The target is a hemerythrin-like domain-containing protein from Bacillales: MSGPALRQLAAHRSIHEAAHGQVKDMTASLRLLYEKGRDKEAREAEKVILEHWRDHIIAHADSEEEGLYLDVRKERPGLSETVTQLMRDHDLLRKITREIEKNLEADGSSDDRLSMYESLLVVNWHHSRDEEKYLLGES

The starting design is a minibinder of 75 residues: PSSEEIRHMLEQRMIDHQVPGVLSIILDYARANGVTLNREEVKKMARKIADAFNAPFSEELVDKLYEKYKEEMAK

Predicted structure:
């Protein structure tokens, strides 16, 4: 593996680690706000967290599907199944985010939403690791 | 505490999480090319990195990046 390929993978891992840390930290902050009975502040934090999922993480997923993933399917057809699996991860992120938004608008259970935020963290973490291993790192 | 105070707090934490990874990329570039970047050049690189990953971007991110960049390049 050449030096440029190793640096590219390390950079992607660093960016993925930052994204995971951001949403993990925000979710922990949200949980604490609800535990302390600071419900108005917690609901505002949810708006910020959901904006981040939509505008940054899911927007990036959209960009990948329109660019990198199309290129990989065309140029490396042996990875087409892997791309399908990675796109399914993106669909789970979209579905869970929409479920949180629907629940919040319906004034639903904050415990249910916290569970769904935690699910986003787990799905996105595994998604990032698989992308690094199978698309970027070449094993 | 107001809605704006909570948003600001979360945005600052998001920035803090971004700095190490973006800084690493900028330092690698500067070292590989034997150059020292000014603030505007750091800002341009930070914007390109944020755009590539659909990540948040702000002047506060650039300020923190540039201060840390100067610290690392002085070592």
């Amino acid at each position: 593996m050449s030096g440029p390929a190793l640096r590219q993978l390390a950079a992607h891992r660093s960016i993925h680690e930052a994204a995971h840390g951001q949403v993990k930290d925000m979710t922990a902050s949200l949980r604490l706000l609800y535990e302390k009975g600071r419900d108005k502040e917690a609901r505002e934090a949810e708006k910020v967290i959901l904006e981040h999922w939509r505008d940054h993480i899911i927007a990036h997923a959209d960009s990948e599907e329109e660019g990198l993933y199309l290129d990989v399917r065309k140029e490396r057809p042996g990875l087409s199944e892997t791309v399908t699996q990675l796109m399914r991860d993106h669909d789970l992120l979209r579905k869970i985010t929409r479920e949180i938004e629907k629940n919040l608008e319906a004034d639903g259970s904050s415990d249910d939403r916290l569970s769904m935020y935690e699910s986003l963290l787990v799905v996105n973490w595994h998604h990032s690791r698989d992308e690094e291993k199978y698309l970027l790192g070449e094993s | 505490p107001s809605s704006e105070e909570i948003r600001h707090m979360l945005e600052q934490r998001m920035i803090d999480h971004q700095v190490p990874g973006v800084l690493s990329i900028i330092l690698d570039y500067a070292r590989a090319n034997g150059v020292t970047l000014n603030r505007e050049e750091v800002k341009k690189m930070a914007r390109k990195i944020a755009d590539a990953f659909n990540a948040p971007f702000s002047e506060e991110l650039v300020d923190k990046l540039y201060e840390k960049y100067k610290e690392e390049m002085a070592k």

The site is a largely helical surface of the target. It mixes nonpolar side chains, such as Ile15, Met26, Ala45 and Val48, with acids, such as Asp25, Glu41 and Glu44, and with histidines, including His52, His56 and His60. The binder meets it with its first helix, the end of its second helix and the loop that follows. All structures and outcomes here come from a structure prediction model, not from measurement, and real binding may differ. Each variant is made from the best design so far, called the reference, and compared with it.

Claim: V22A, in the binder's first helix, gives a better binder than the reference. Agree or disagree?

Prediction: Disagree; it is expected to bind far worse. Val22 only grazes the target's Ile15, yet with alanine the binder can no longer be placed reliably on the target. So light a contact does not explain the loss, though valine may help support the binder's own fold.

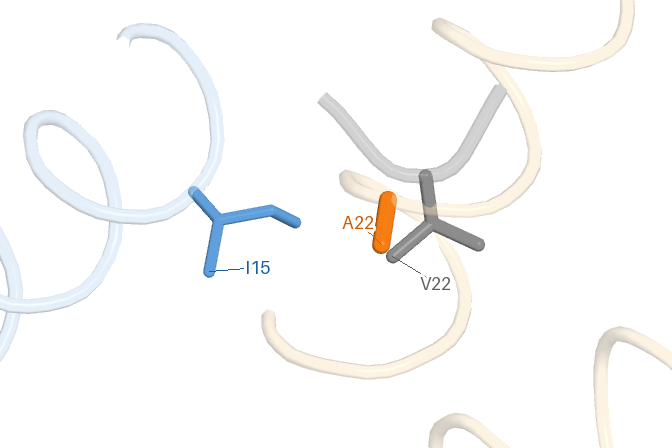
V22A laid onto the reference pose beside target Ile15, with the old side chain gray, the new one orange and target residues blue. Here and below, any dashes link polar atoms that lie close in one sampled model; a bond that most other predictions lack is treated as absent in the text.

What does A55Y, in the loop after the binder's second helix, do to target engagement?

Prediction: Probably weaker engagement. Ala55 lightly brushes the target's His56, whereas tyrosine rests against the target's Ile15. Nearby, binder Phe53 gains contact with target His60, but binder Asn54 loses its hydrogen bond to that histidine and binder Pro56 leaves target His52. The large ring seems to make its contact at the expense of the loop's fit.

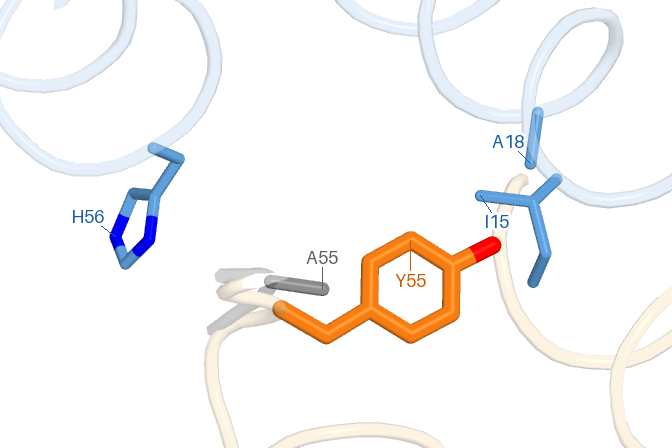
A55Y with target Ile15, Ala18 and His56.

Should we prioritize S3T, near the start of the first helix, when choosing which binders to make?

Prediction: No, move it down the list; computed binding falls. Ser3 sits against the target's Glu44, and threonine hardly reaches it. A side chain that branches so close to the backbone may fit this turn of helix less well.

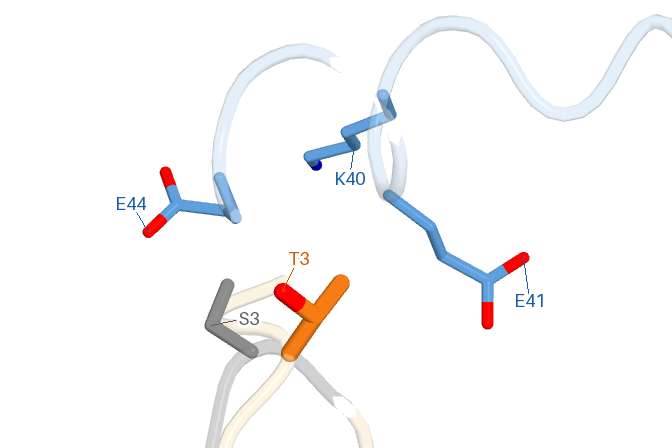
S3T with target Lys40, Glu41 and Glu44.

If we make S3N at the same position, do we lose affinity?

Prediction: Yes, predicted affinity falls. Asparagine keeps the contact with target Glu44 and adds a hydrogen bond to it, while binder Arg13 settles against target Asp25. These contacts do not account for the decline, a reminder that an added hydrogen bond need not improve a design.

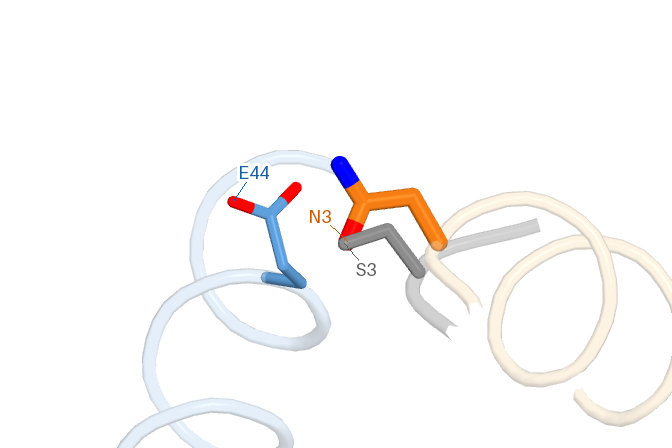
S3N with target Glu44.

Could N54L, in the binder's loop, strengthen its hold on the target?

Prediction: No, it is expected to weaken binding greatly. The side chain of Asn54 hydrogen-bonds to the target's His60 and Ser63. Leucine gives up those bonds, while keeping the backbone hydrogen bond to target His56 and the packing against Ala59 and His60. A purely nonpolar side chain may be poorly suited to these polar neighbours.

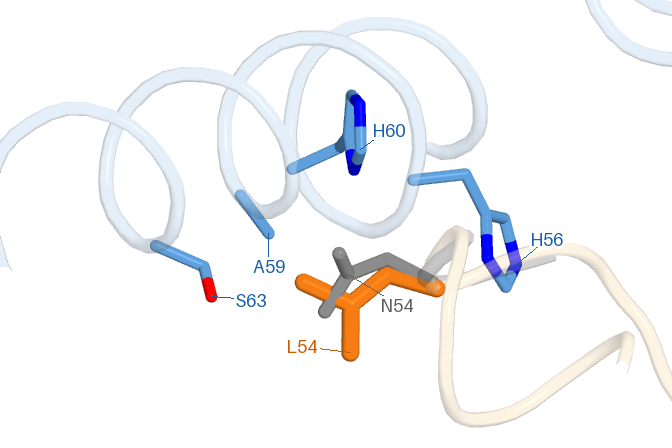
N54L with target His56, Ala59, His60 and Ser63.

Claim: I25F, late in the first helix, improves on the reference. Agree or disagree?

Prediction: Disagree; modelled binding is about equal. Isoleucine and phenylalanine both lie against the target's Ala11. There appears to be room for the ring, but it finds no new partner, and the reference keeps Ile25.

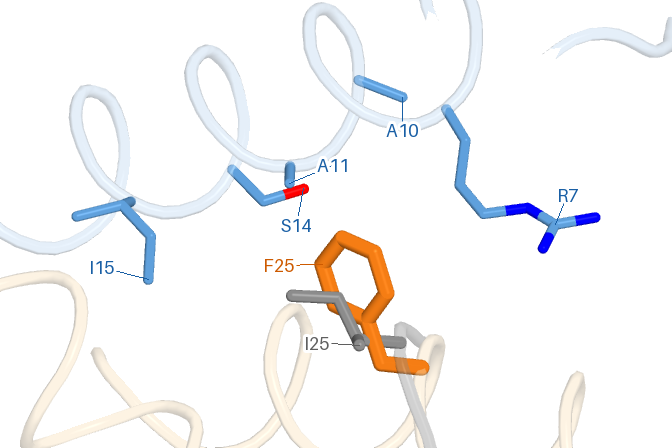
I25F with target Arg7, Ala10, Ala11, Ser14 and Ile15.

What consequence does I6L, early in the first helix, have for engagement?

Prediction: Engagement is expected to weaken. Leucine touches the target's Glu41 and Ala45 just as Ile6 does, but one turn along, binder Leu10 loses contact with target Met26. Since the two residues are the same size, the position of the branch may matter to how the helix sits.

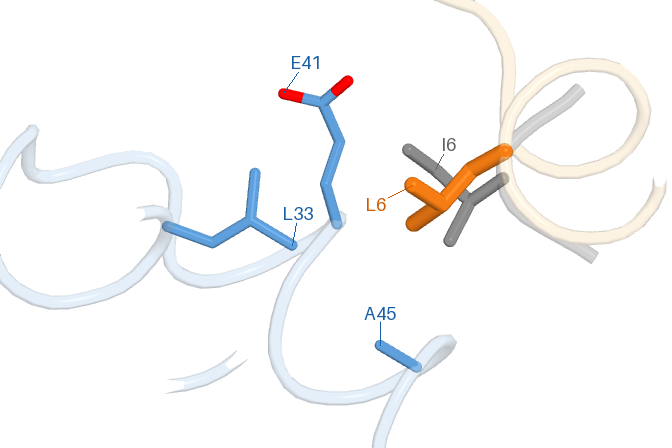
I6L with target Leu33, Glu41 and Ala45.

Does Q18L, midway along the first helix, deserve priority?

Prediction: Yes, prioritize it; predicted binding rises. Like glutamine, leucine only skims the target's Ala18 and Gln22, so the changes lie elsewhere. Binder Ser24 gains a hydrogen bond to target Ser14, binder His17 loses its bond to the backbone of target Gly21, and binder Pro56 parts from target His52. These shifts offer no clear explanation, though leucine favors helices and may help seat this one. The Q18L variant becomes the reference.

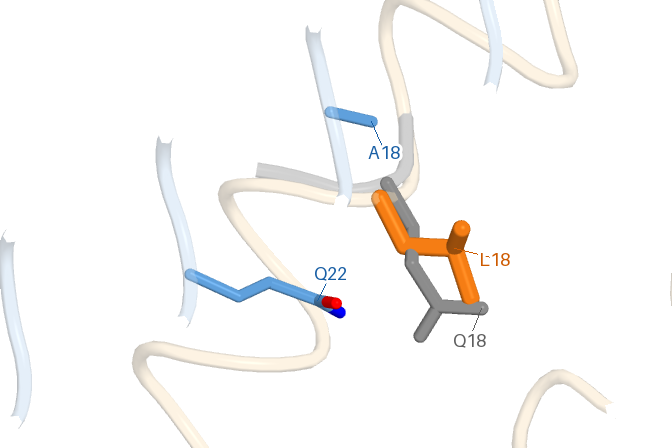
Q18L with target Ala18 and Gln22.

If we make H17G, at the neighbouring position, does it cost us affinity?

Prediction: Yes, computed affinity falls steeply. His17 lies against the target's Gly21, Gln22 and Asp25 and hydrogen-bonds to Asp25. With glycine, no dependable arrangement of the complex emerges. The ring plausibly fills the space over the target's small Gly21, and glycine removes it while perhaps also loosening the binder's helix.

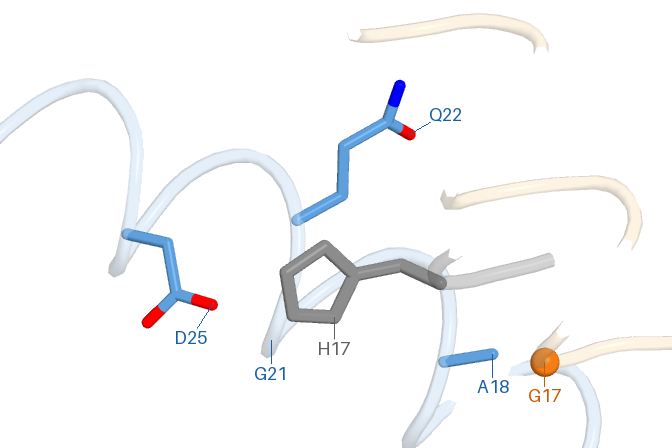
H17G with target Ala18, Gly21, Gln22 and Asp25.

Could L10F, on the target-facing side of the first helix, boost binding?

Prediction: No, it is expected to reduce binding. In the reference, Leu10 meets the target's Ala45 and Val48. Phenylalanine keeps both and also reaches Met26, Ser29 and Ile49, but binder Arg7 loses its salt bridge to target Glu44. The ring touches more of the target, yet may be too bulky for the helix to settle well.

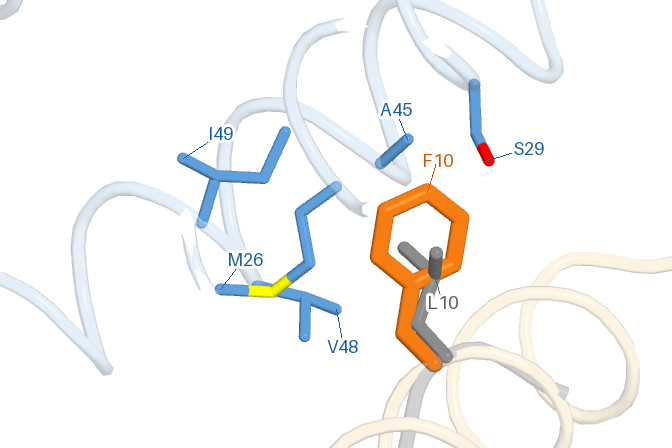
L10F with target Met26, Ser29, Ala45, Val48 and Ile49.

Claim: the H17N variant is a better binder than the reference. Agree or disagree?

Prediction: Disagree; it is predicted to bind far worse. Where His17 fits against the target's Gly21, Gln22 and Asp25, asparagine leaves the binder without a convincing placement. Asparagine can donate hydrogen bonds too, so that ability alone seems insufficient. Together with the glycine variant, this suggests that the ring's size and shape matter.

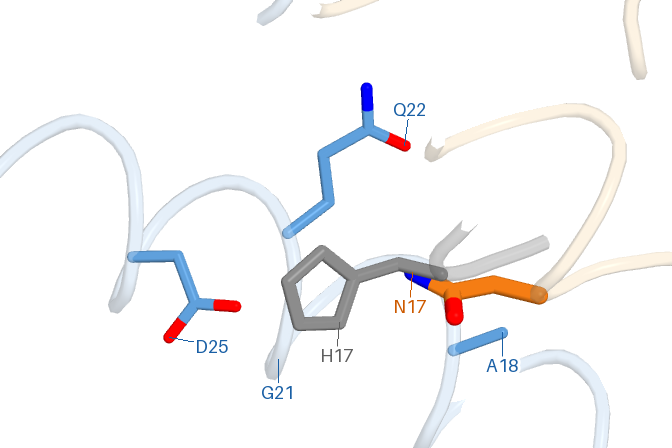
H17N with target Ala18, Gly21, Gln22 and Asp25.

How does engagement respond to R13I, in the first helix?

Prediction: Probably stronger engagement. Arg13 forms a salt bridge with the target's Asp25 and a hydrogen bond with Ser29, and isoleucine trades these for packing against Asp25 and Met26. Binder His17 now reaches target Ala18 and regains its bond to the backbone of target Gly21. Meanwhile, binder Arg7 loses its salt bridge to target Glu44, and binder Met14 no longer packs against target Gln22. Compact nonpolar contact and a better-seated His17 may outweigh the lost charge pairs. The reference now carries both Q18L and R13I.

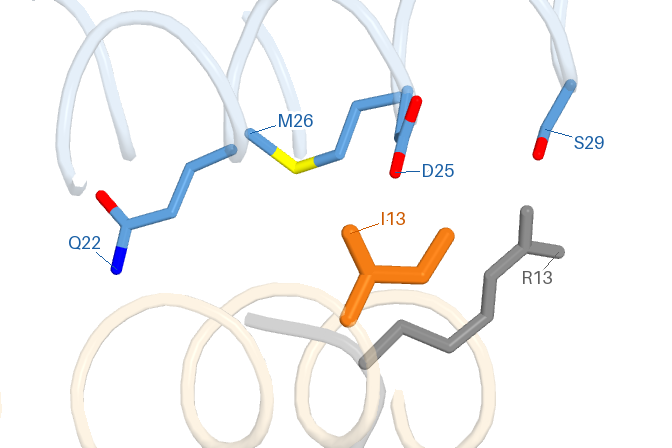
R13I with target Gln22, Asp25, Met26 and Ser29.

Should A52F, near the end of the second helix, be among the first binders we make?

Prediction: No, set it aside; modelled binding falls sharply. Ala52 is in only faint contact with the target's His60, and with phenylalanine the binder's position becomes uncertain. The ring may crowd either the target or the binder's own fold, so a light contact is no promise of spare room.

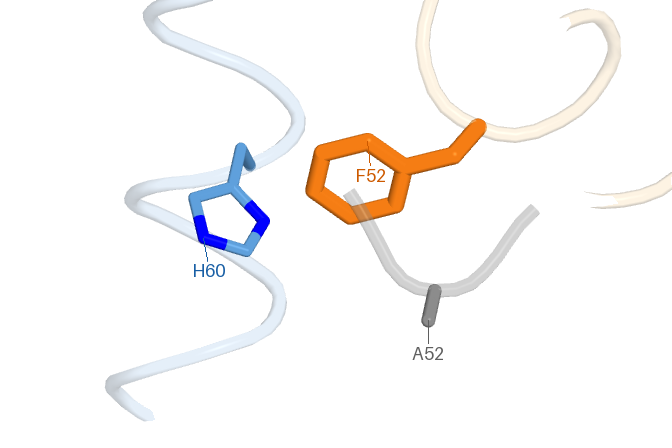
A52F laid onto the reference pose beside target His60.

If we make N54R in the loop, do we lose affinity?

Prediction: No, predicted affinity is about the same. Arginine keeps the backbone hydrogen bond to target His56 and the contacts with Ala59 and His60. It loses asparagine's packing against His56 and the hydrogen bonds to His60 and Ser63. Leucine lacks those bonds too and fares far worse, so their loss alone is an unlikely cause. Polarity may be what counts, although the two replacements are made in different references. Asn54 stays.

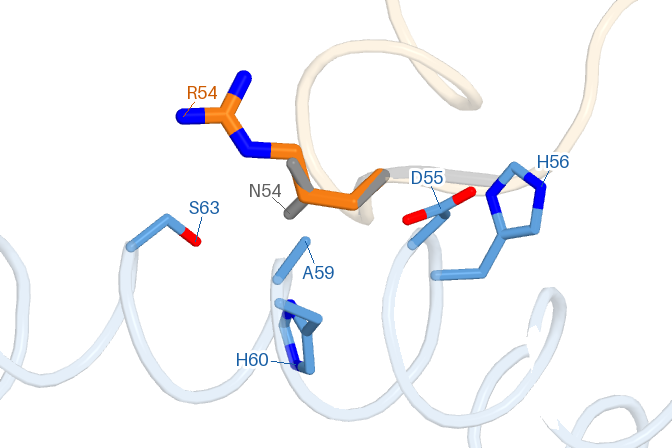
N54R with target Asp55, His56, Ala59, His60 and Ser63.

Could K68R, in the third helix, tighten the binder's grip?

Prediction: No, binding is expected to stay level. Neither lysine nor arginine makes lasting contact with the target from here. The replacement preserves a positive charge away from the interface, which probably explains why it matters little, and the reference keeps Lys68.

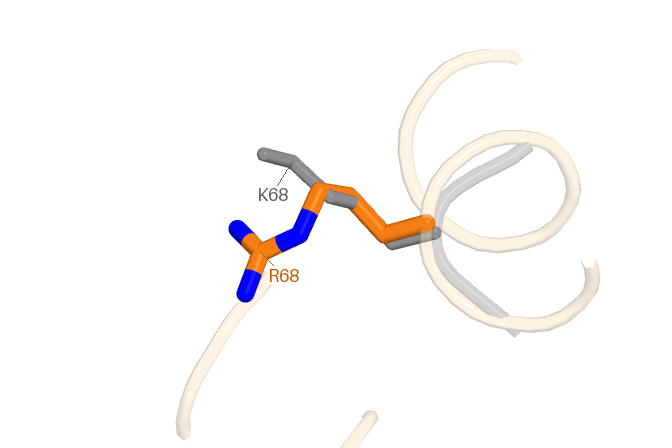
K68R, with no target residue close enough to be drawn.

Claim: G21I, in the binder's first helix, beats the reference. Agree or disagree?

Prediction: Disagree; computed binding is far worse. The binder's Gly21 just brushes the target's Ser14 and Ile15, and with isoleucine there is no trustworthy bound arrangement. The helices may pass too closely here to admit a branched side chain.

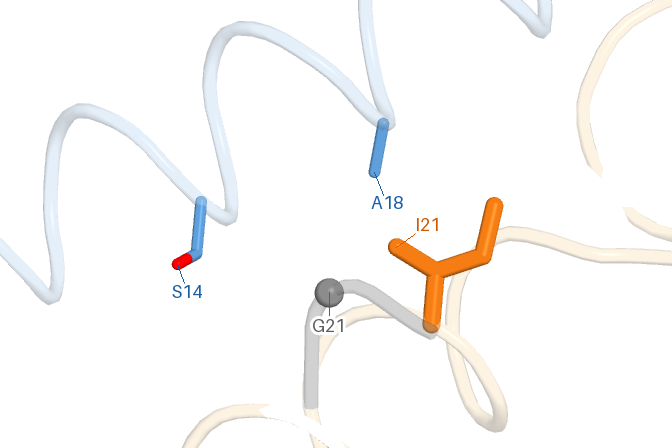
G21I laid onto the reference pose beside target Ser14 and Ala18.

The best design overall carries R13I and Q18L. It is predicted to bind far better than the start, and its interface is modelled with confidence.

Its sequence is: PSSEEIRHMLEQIMIDHLVPGVLSIILDYARANGVTLNREEVKKMARKIADAFNAPFSEELVDKLYEKYKEEMAK

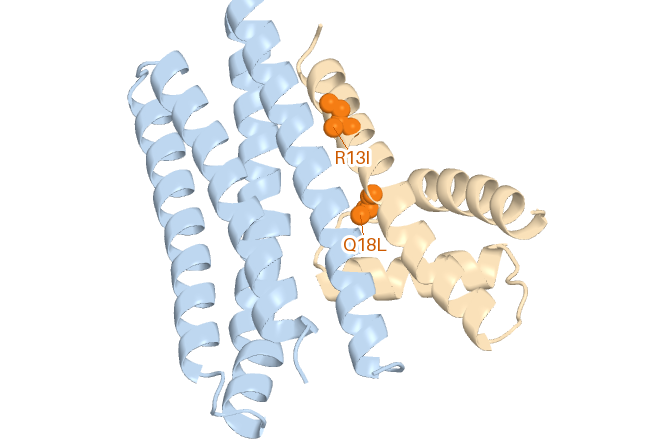
The final complex, with the target pale blue, the binder pale orange and the side chains changed by R13I and Q18L as orange spheres.

What, then, does this target want from a binder? The predictions favor a first helix with moderately sized nonpolar side chains: Ile6, Leu10 and Ile13, lying across the patch around the target's Met26, Ala45 and Val48. Beside them, binder His17 covers target Gly21 and bonds to Asp25, and neither glycine nor asparagine substitutes for it. In the same helix, they favor leucine at 18, valine at 22 and serine at 3, and accept isoleucine or phenylalanine at 25. Further along, binder Phe53 meets the target's Ala11, His12 and Ile15, while position 54 suits a polar residue, asparagine or arginine, with its backbone bonded to target His56.

The predictions argue against bulk at the binder's Gly21, Ala52 and Ala55, a phenylalanine ring at 10, and leucine at 6 or 54. Overall, they appear to favor a close fit of the whole first helix and the loop over extra contacts at any one position.